A nanobody against a NusG-like protein from Bacteroides

The target was a NusG-like N-terminal domain-containing protein from Bacteroides.

Target sequence: MNTNERPEMTEKQSCHWYLAFTASRAEQRVKQELDQRKVRNYLPLRKITYQWQGRSREALCPQIARCVLIWTSLSDIRQLSGISGLIIPQNIWDYRVPEWQVESYQLLFSQMDTAVEWIPDCLESATMVRVTGGPLTGLVGELDTSDTGFRIRIRFHSMGCFRVAVPEEWIEKF

Starting nanobody, numbered sequentially along its chain: EVQLVESGGGVVQPGGSLRLSCVASRIDFSKITMAWYRQTPGNQRDWLATIFSSGKTLYADSVKGRFTVSRDNAKNTVYLQMNSLRPEDTALYYCRDLNDGYWGQGTLVTVSS

Modelled complex:
Amino acid sequence: MNTNERPEMTEKQSCHWYLAFTASRAEQRVKQELDQRKVRNYLPLRKITYQWQGRSREALCPQIARCVLIWTSLSDIRQLSGISGLIIPQNIWDYRVPEWQVESYQLLFSQMDTAVEWIPDCLESATMVRVTGGPLTGLVGELDTSDTGFRIRIRFHSMGCFRVAVPEEWIEKF
Amino acid sequence: EVQLVESGGGVVQPGGSLRLSCVASRIDFSKITMAWYRQTPGNQRDWLATIFSSGKTLYADSVKGRFTVSRDNAKNTVYLQMNSLRPEDTALYYCRDLNDGYWGQGTLVTVSS
């Protein structure tokens, strides 16, 4: 069964999450084009409030500059390279993101009051932990114990980590 | 373009139940992660529950065991079953598309005797 030639063709046609990139400040335009083509994508945004001419204004900004996650197949992703501002890595197969990691990002960024820090070059591995309480219950990451408290690091491919504070009583090593 | 419409809110006595619905239009619902939030006057929206496209569910501690989120992809609908309602559950309830960031308009739930 699994040694059959059909599994290879199915894998190129199978959909997965892939990390793609965008030109500077093109994230939302690329997302809009993907949406128009009915291509599943995830662009985590955050709301920023600012003052303009004495009034509060709101804007949406990407959580991570120049990144977008795309649910597509290897056979289909090359046709997306025509989207203005979308940058598909030559070695796109190395940019596959497991669904559980995308779910972790969605959980993390769904929390309106949670401050999330971006740490580039997050190279050190650490003890794996699970969050057992509060709004981030179920989040899996790496423990980052600093003199400023207990934090959990959530890797974003090879680009860096998101870091979030979690009370010690909600952290379980495993 | 994308519209999320909540319904099913109303007035109920403490201990009662309500089922909220959120219907999505103009999106392929089967690969969208959806969440429910609520908001009381003067406060930020509080996250309540998430249902991932995989079918996994997560709940805030304040509603775990009382609220159940589910989805019907054929109808582009997510549900929030609310049981054992308390006066502090009184709020405006929103659904949210976590992939795209869209919010619904909200449906009001009032729990009072």

All structures and effects on binding described here were computed predictions, not measurements.

With glutamate in place of Asp100 in CDR3, the binder's predicted hold on the target was far looser than the starting design's. The aspartate had lain against target Lys31 in a salt bridge, close to the like charge of target Asp35. The variant could not be placed reliably on the target. Since glutamate keeps the charge, side-chain length probably mattered.

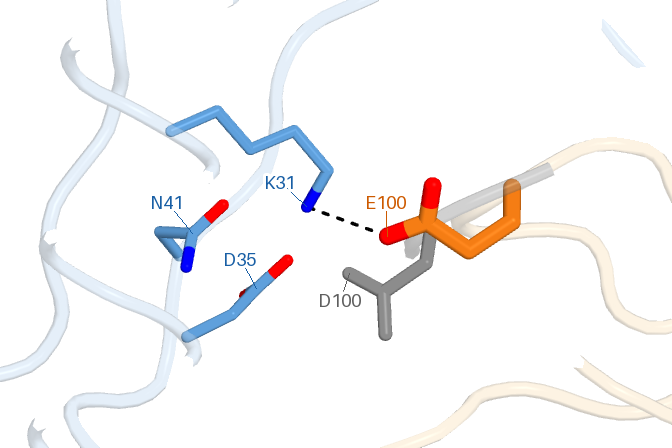
Glutamate in place of Asp100 near target Lys31, Asp35 and Asn41, with the old side chain gray, the new one orange and target residues blue. Only one of the repeated predictions is pictured each time, with dashes for its possible hydrogen bonds; the description keeps to bonds found in a majority of the models.

Tyrosine in place of Asp100 was evaluated next and greatly hurt predicted binding. A bulky, neutral ring cannot form the salt bridge to target Lys31, and no dependable binding arrangement emerged.

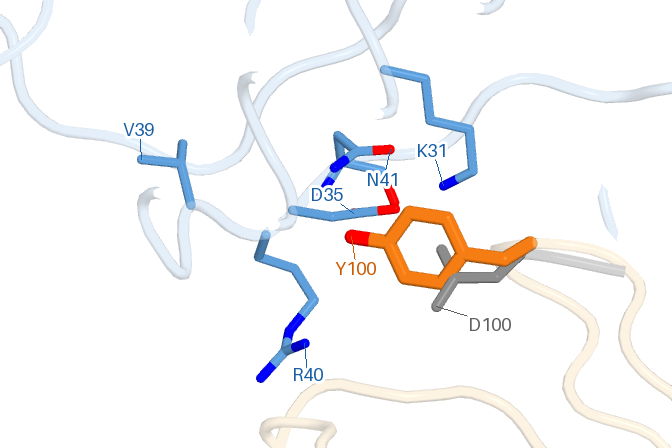
Tyrosine in place of Asp100, laid onto the earlier design's pose, with target Lys31, Asp35 and Arg40.

The binder bearing arginine in place of Ser54, in CDR2, was expected to stick far less well than the starting design. The serine had formed a hydrogen bond with target Glu103. Arginine could in principle pair with that acid, but the variant's position was uncertain, perhaps because the long side chain did not fit.

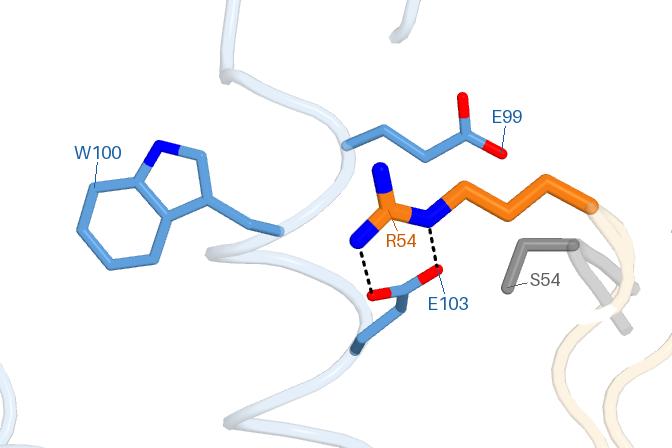
Arginine in place of Ser54, with target Glu99, Trp100 and Glu103.

Serine in place of Thr33, in CDR1, brought a gain in predicted affinity. Threonine had both hydrogen-bonded to and rested against Gln106, on a target helix, and serine kept only the hydrogen bond. The hydroxyl seemed to be the useful part, and shedding the methyl group may have eased the fit. This variant became the working design.

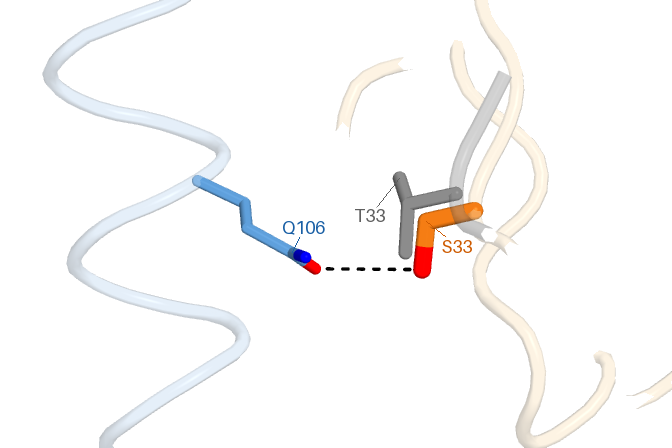
Serine in place of Thr33, with target Gln106.

On this new background, tyrosine in place of Asp100 was modelled as binding much more loosely. It removed the acid that paired with target Lys31 and again left the complex poorly defined.

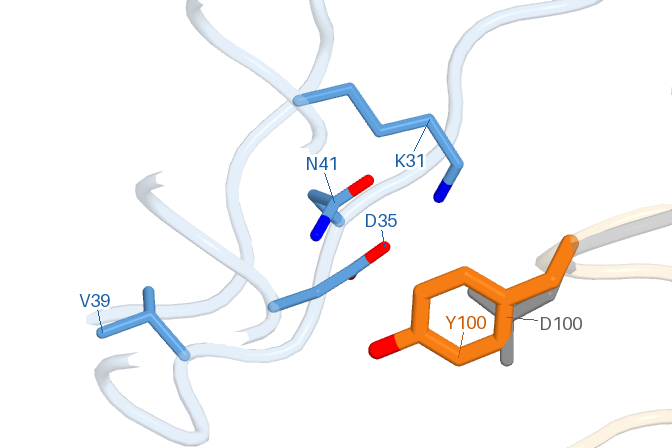
Tyrosine in place of Asp100, laid onto the earlier design's pose, with target Lys31, Asp35 and Asn41.

Judged against the working design, glutamine in place of Ile27, in CDR1, gave a looser predicted hold. Neither residue touched the target consistently, but two hydrogen bonds disappeared elsewhere: from the binder's Asp28 backbone to target Arg40, and from its Asn99 to target Gln106. The hydrophobic isoleucine may have helped to shape its loop.

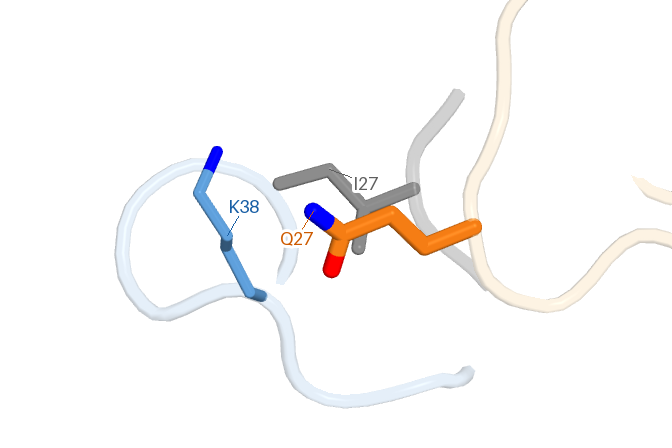
Glutamine in place of Ile27, with target Lys38.

Asparagine in place of Ser33 did great harm to computed binding. The serine had hydrogen-bonded to target Gln106, whereas the variant found no clear seat on the target. An amide can also make hydrogen bonds, so its greater size or different geometry was the likely obstacle.

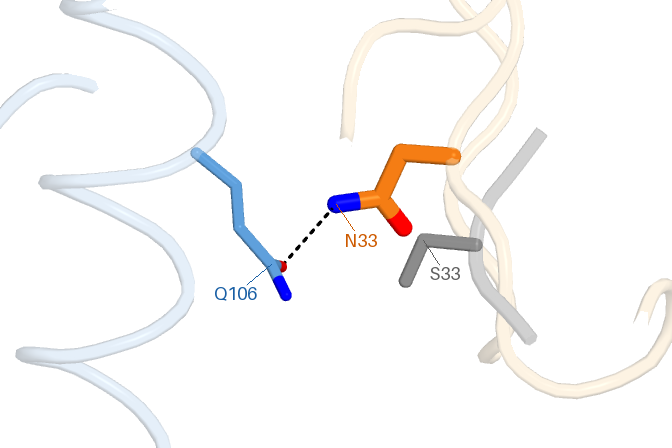
Asparagine in place of Ser33, with target Gln106.

Carrying isoleucine in place of Phe52, in CDR2, the binder was predicted to stick less well than the working design. The phenyl ring had lain against target Glu103. The binder now sat differently, with the isoleucine against target Thr132, suggesting that the ring had helped to set its orientation.

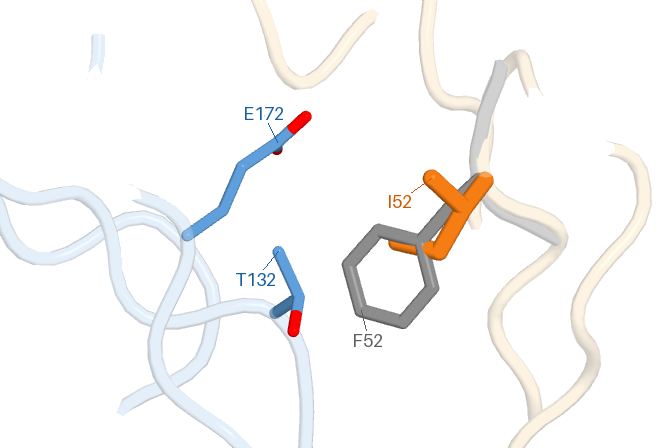
Isoleucine in place of Phe52, with the old binder laid onto the new pose, near target Thr132 and Glu172.

Leucine in place of Ser33 caused a large loss of predicted affinity. It had no hydroxyl to offer target Gln106, and the binder could not be positioned with any certainty. Together with threonine and asparagine, it pointed to a site with little spare room.

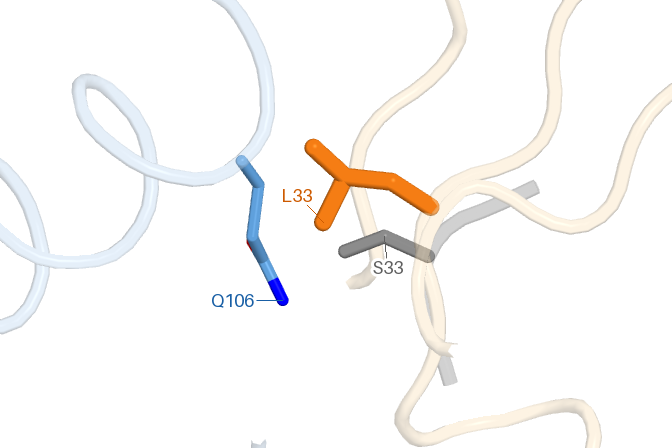
Leucine in place of Ser33, with target Gln106.

With methionine in place of Asn99, in CDR3, the binder was expected to bind far more loosely. The asparagine's hydrogen bond to target Gln106 gave way to contact between methionine and target Tyr42, and the binder's Asp28 lost its backbone hydrogen bond to target Arg40. Nonpolar contact appeared to be a poor substitute for the amide's bonding.

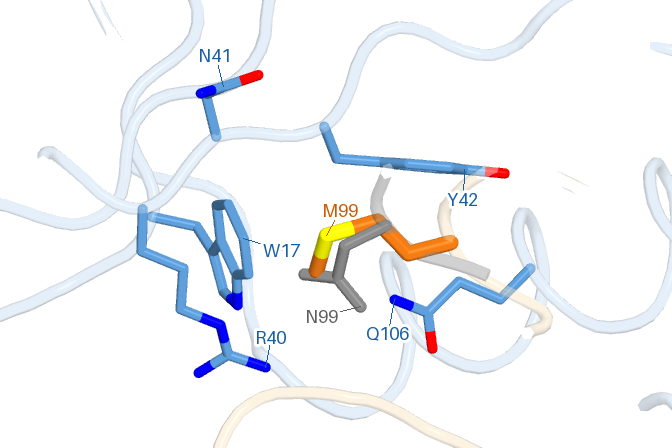
Methionine in place of Asn99, with target Asn41, Tyr42 and Gln106.

Valine in place of Leu58, in CDR2, gave a firmer predicted hold than the working design's. Leucine had pressed against target Leu107, while the shorter valine only grazed Leu107 and Thr137. Hydrogen bonds from the binder's Asp28 backbone to target Arg40 and from its Ser53 to target Glu99 were also lost, so the contacts did not explain the gain. The mutation joined Ser33 in the working design.

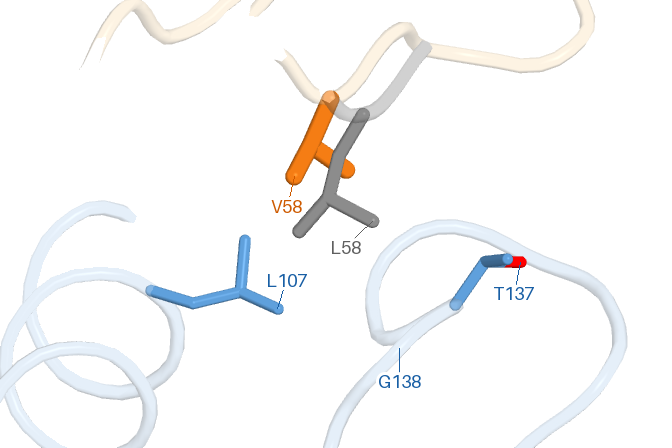
Valine in place of Leu58, with target Leu107, Thr137 and Gly138.

Arginine in place of Asp100 severely hurt modelled binding. It put a positive charge where an acid had paired with target Lys31, and no trustworthy complex resulted. Any attraction to nearby target Asp35 apparently could not compensate.

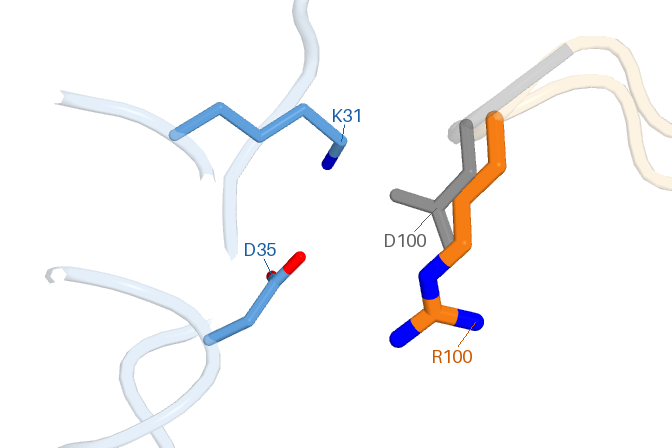
Arginine in place of Asp100, with target Lys31 and Asp35.

The binder bearing tryptophan in place of Ser54 was predicted to stick much worse than the working design. A large ring replaced the hydroxyl that had bonded to target Glu103, and the binder's placement became unclear. As with arginine, crowding was a plausible cause.

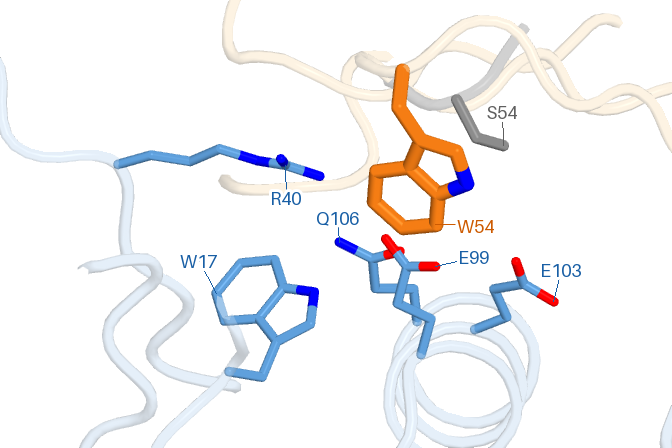
Tryptophan in place of Ser54, with target Glu99, Glu103 and Gln106.

Tyrosine in place of Asp100, now alongside Ser33 and Val58, produced a large drop in computed affinity. Without the aspartate's salt bridge to target Lys31, the binder once more had no well-defined position. Every replacement here suggested a need for both a short side chain and a negative charge.

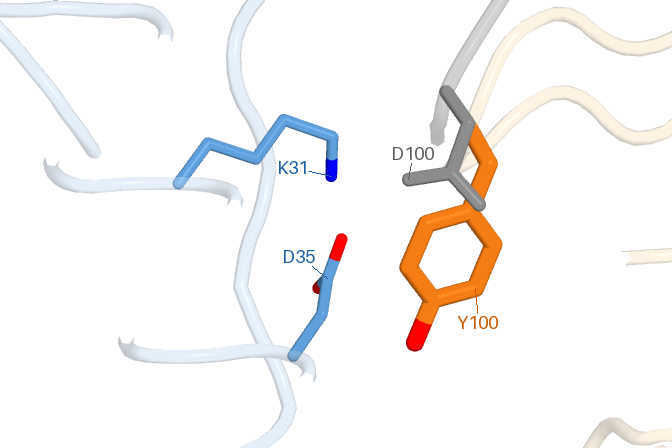
Tyrosine in place of Asp100, with target Lys31 and Asp35.

With threonine in place of Ser53, in CDR2, the binder was modelled as binding more loosely. Serine had only brushed target Glu99. Threonine hydrogen-bonded to both Glu99 and Arg40 of the target and leaned on the arginine, while the binder's Lys31 gained a backbone hydrogen bond to that same Arg40. These added contacts left the loss unexplained.

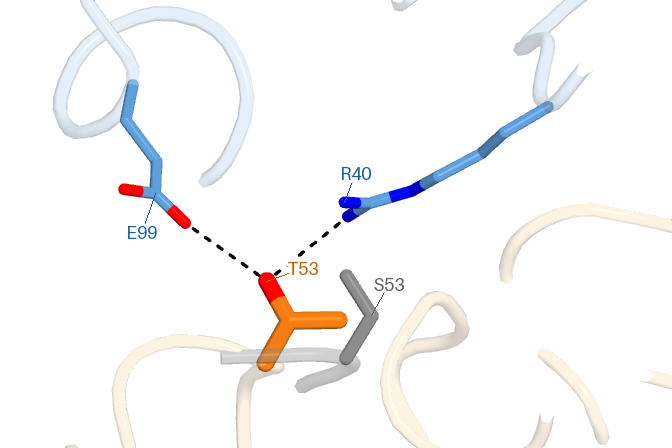
Threonine in place of Ser53, with target Arg40 and Glu99.

Aspartate in place of the binder's Lys31, in CDR1, made the predicted hold far looser than the working design's. Both side chains rested against target Arg40, but the acid formed no salt bridge with it. The binder gained hydrogen bonds from Ser53 to target Arg40 and from Arg96 to the backbone of target Ser110, while its Tyr37 lost contact with target Met112. The charge reversal may have shifted the interface unfavorably.

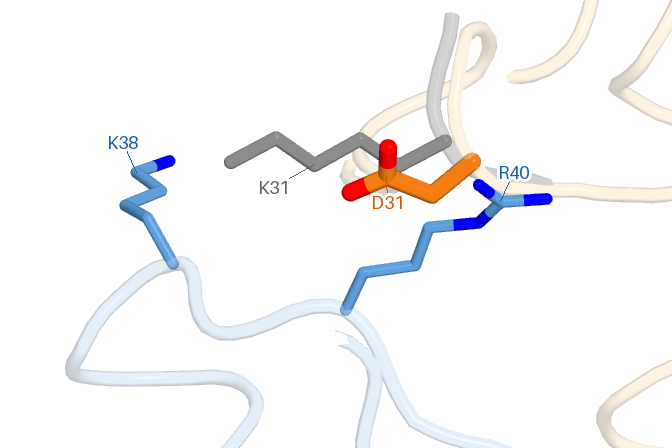
Aspartate in place of the binder's Lys31, with target Lys38 and Arg40.

Glycine in place of Ser54 hurt predicted binding. The hydrogen bond to target Glu103 vanished, leaving only a faint contact with target Glu99. The penalty was smaller than with arginine or tryptophan, which suggested that the hydroxyl was useful and that excess bulk cost more than its absence.

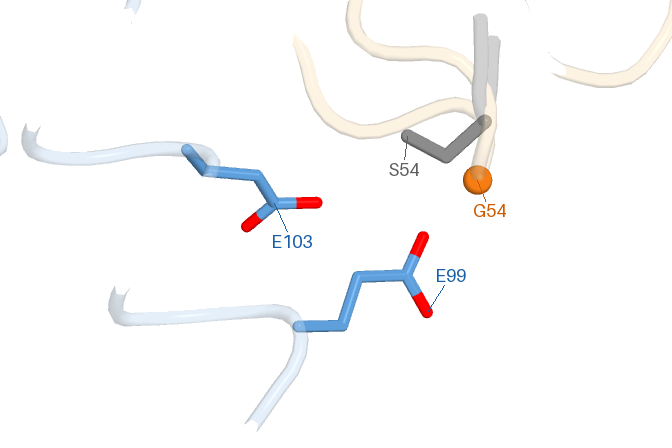
Glycine in place of Ser54, with target Glu99 and Glu103.

The binder bearing histidine in place of Phe52 was expected to stick far less well than the working design. Phenylalanine had covered target Glu103 and Gln106, whereas histidine reached only Glu103. The binder's Trp47 traded target Gln111 for Gly134, its Val58 met target Thr137, and its Arg96 bonded to the backbone of target Ser110. Its Asp100 no longer lay against target Lys31 or near Asp35. Like isoleucine, the smaller, more polar ring seemed unable to keep the binder seated as before.

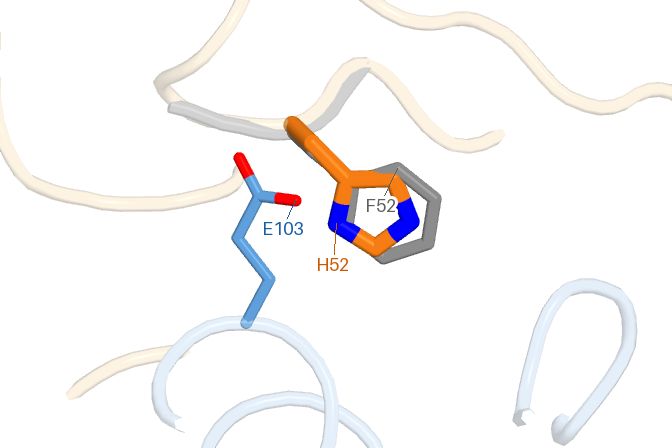
Histidine in place of Phe52, with the old binder laid onto the new pose, near target Glu103.

The best design overall carried serine in place of Thr33 and valine in place of Leu58. It was predicted to bind far better than the starting nanobody, with a confidently modelled interface.

Final sequence: EVQLVESGGGVVQPGGSLRLSCVASRIDFSKISMAWYRQTPGNQRDWLATIFSSGKTVYADSVKGRFTVSRDNAKNTVYLQMNSLRPEDTALYYCRDLNDGYWGQGTLVTVSS

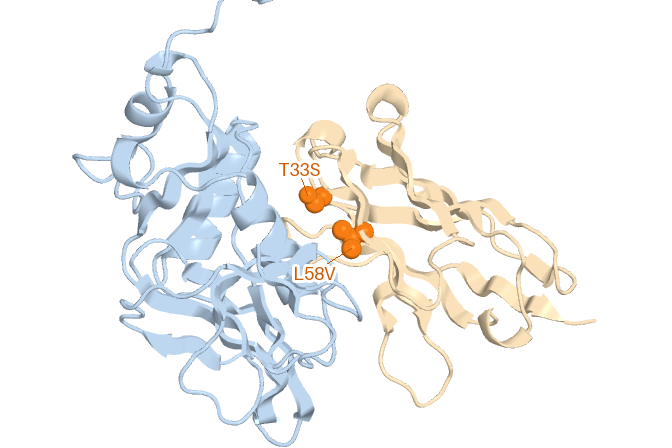
The whole final complex, with the target pale blue, the binder pale orange and the side chains that differ from the start as orange spheres.

For this target, the predictions favored compact polar side chains facing its helices: binder Ser33 and Asn99 toward target Gln106, Ser54 toward target Glu103, and Asp100 toward target Lys31. Asn99 also bonded to the backbone of target Asn41. They favored a phenyl ring at binder position 52 over target Glu103 and Gln106, lysine at 31 against target Arg40, and valine over leucine at 58.

Other contacts in the final model went untested. Binder Lys56 formed a salt bridge with target Glu103, and Leu98 lay against target Ser110. From the framework, Trp47 met target Leu107, Gln111 and Pro135, while Tyr37 and Trp103 met target Met112. Binder Tyr37 and Asp61 also hydrogen-bonded to the backbone of target Ser110 and Gly134, respectively.

The predictions disfavored added bulk at binder positions 33, 53, 54 and 100, glycine at 54, methionine at 99, isoleucine or histidine at 52, glutamine at 27, and charge reversal at 31 or 100. Size and geometry appeared to count for more than extra contacts, since both mutations that were kept shortened a side chain by one carbon.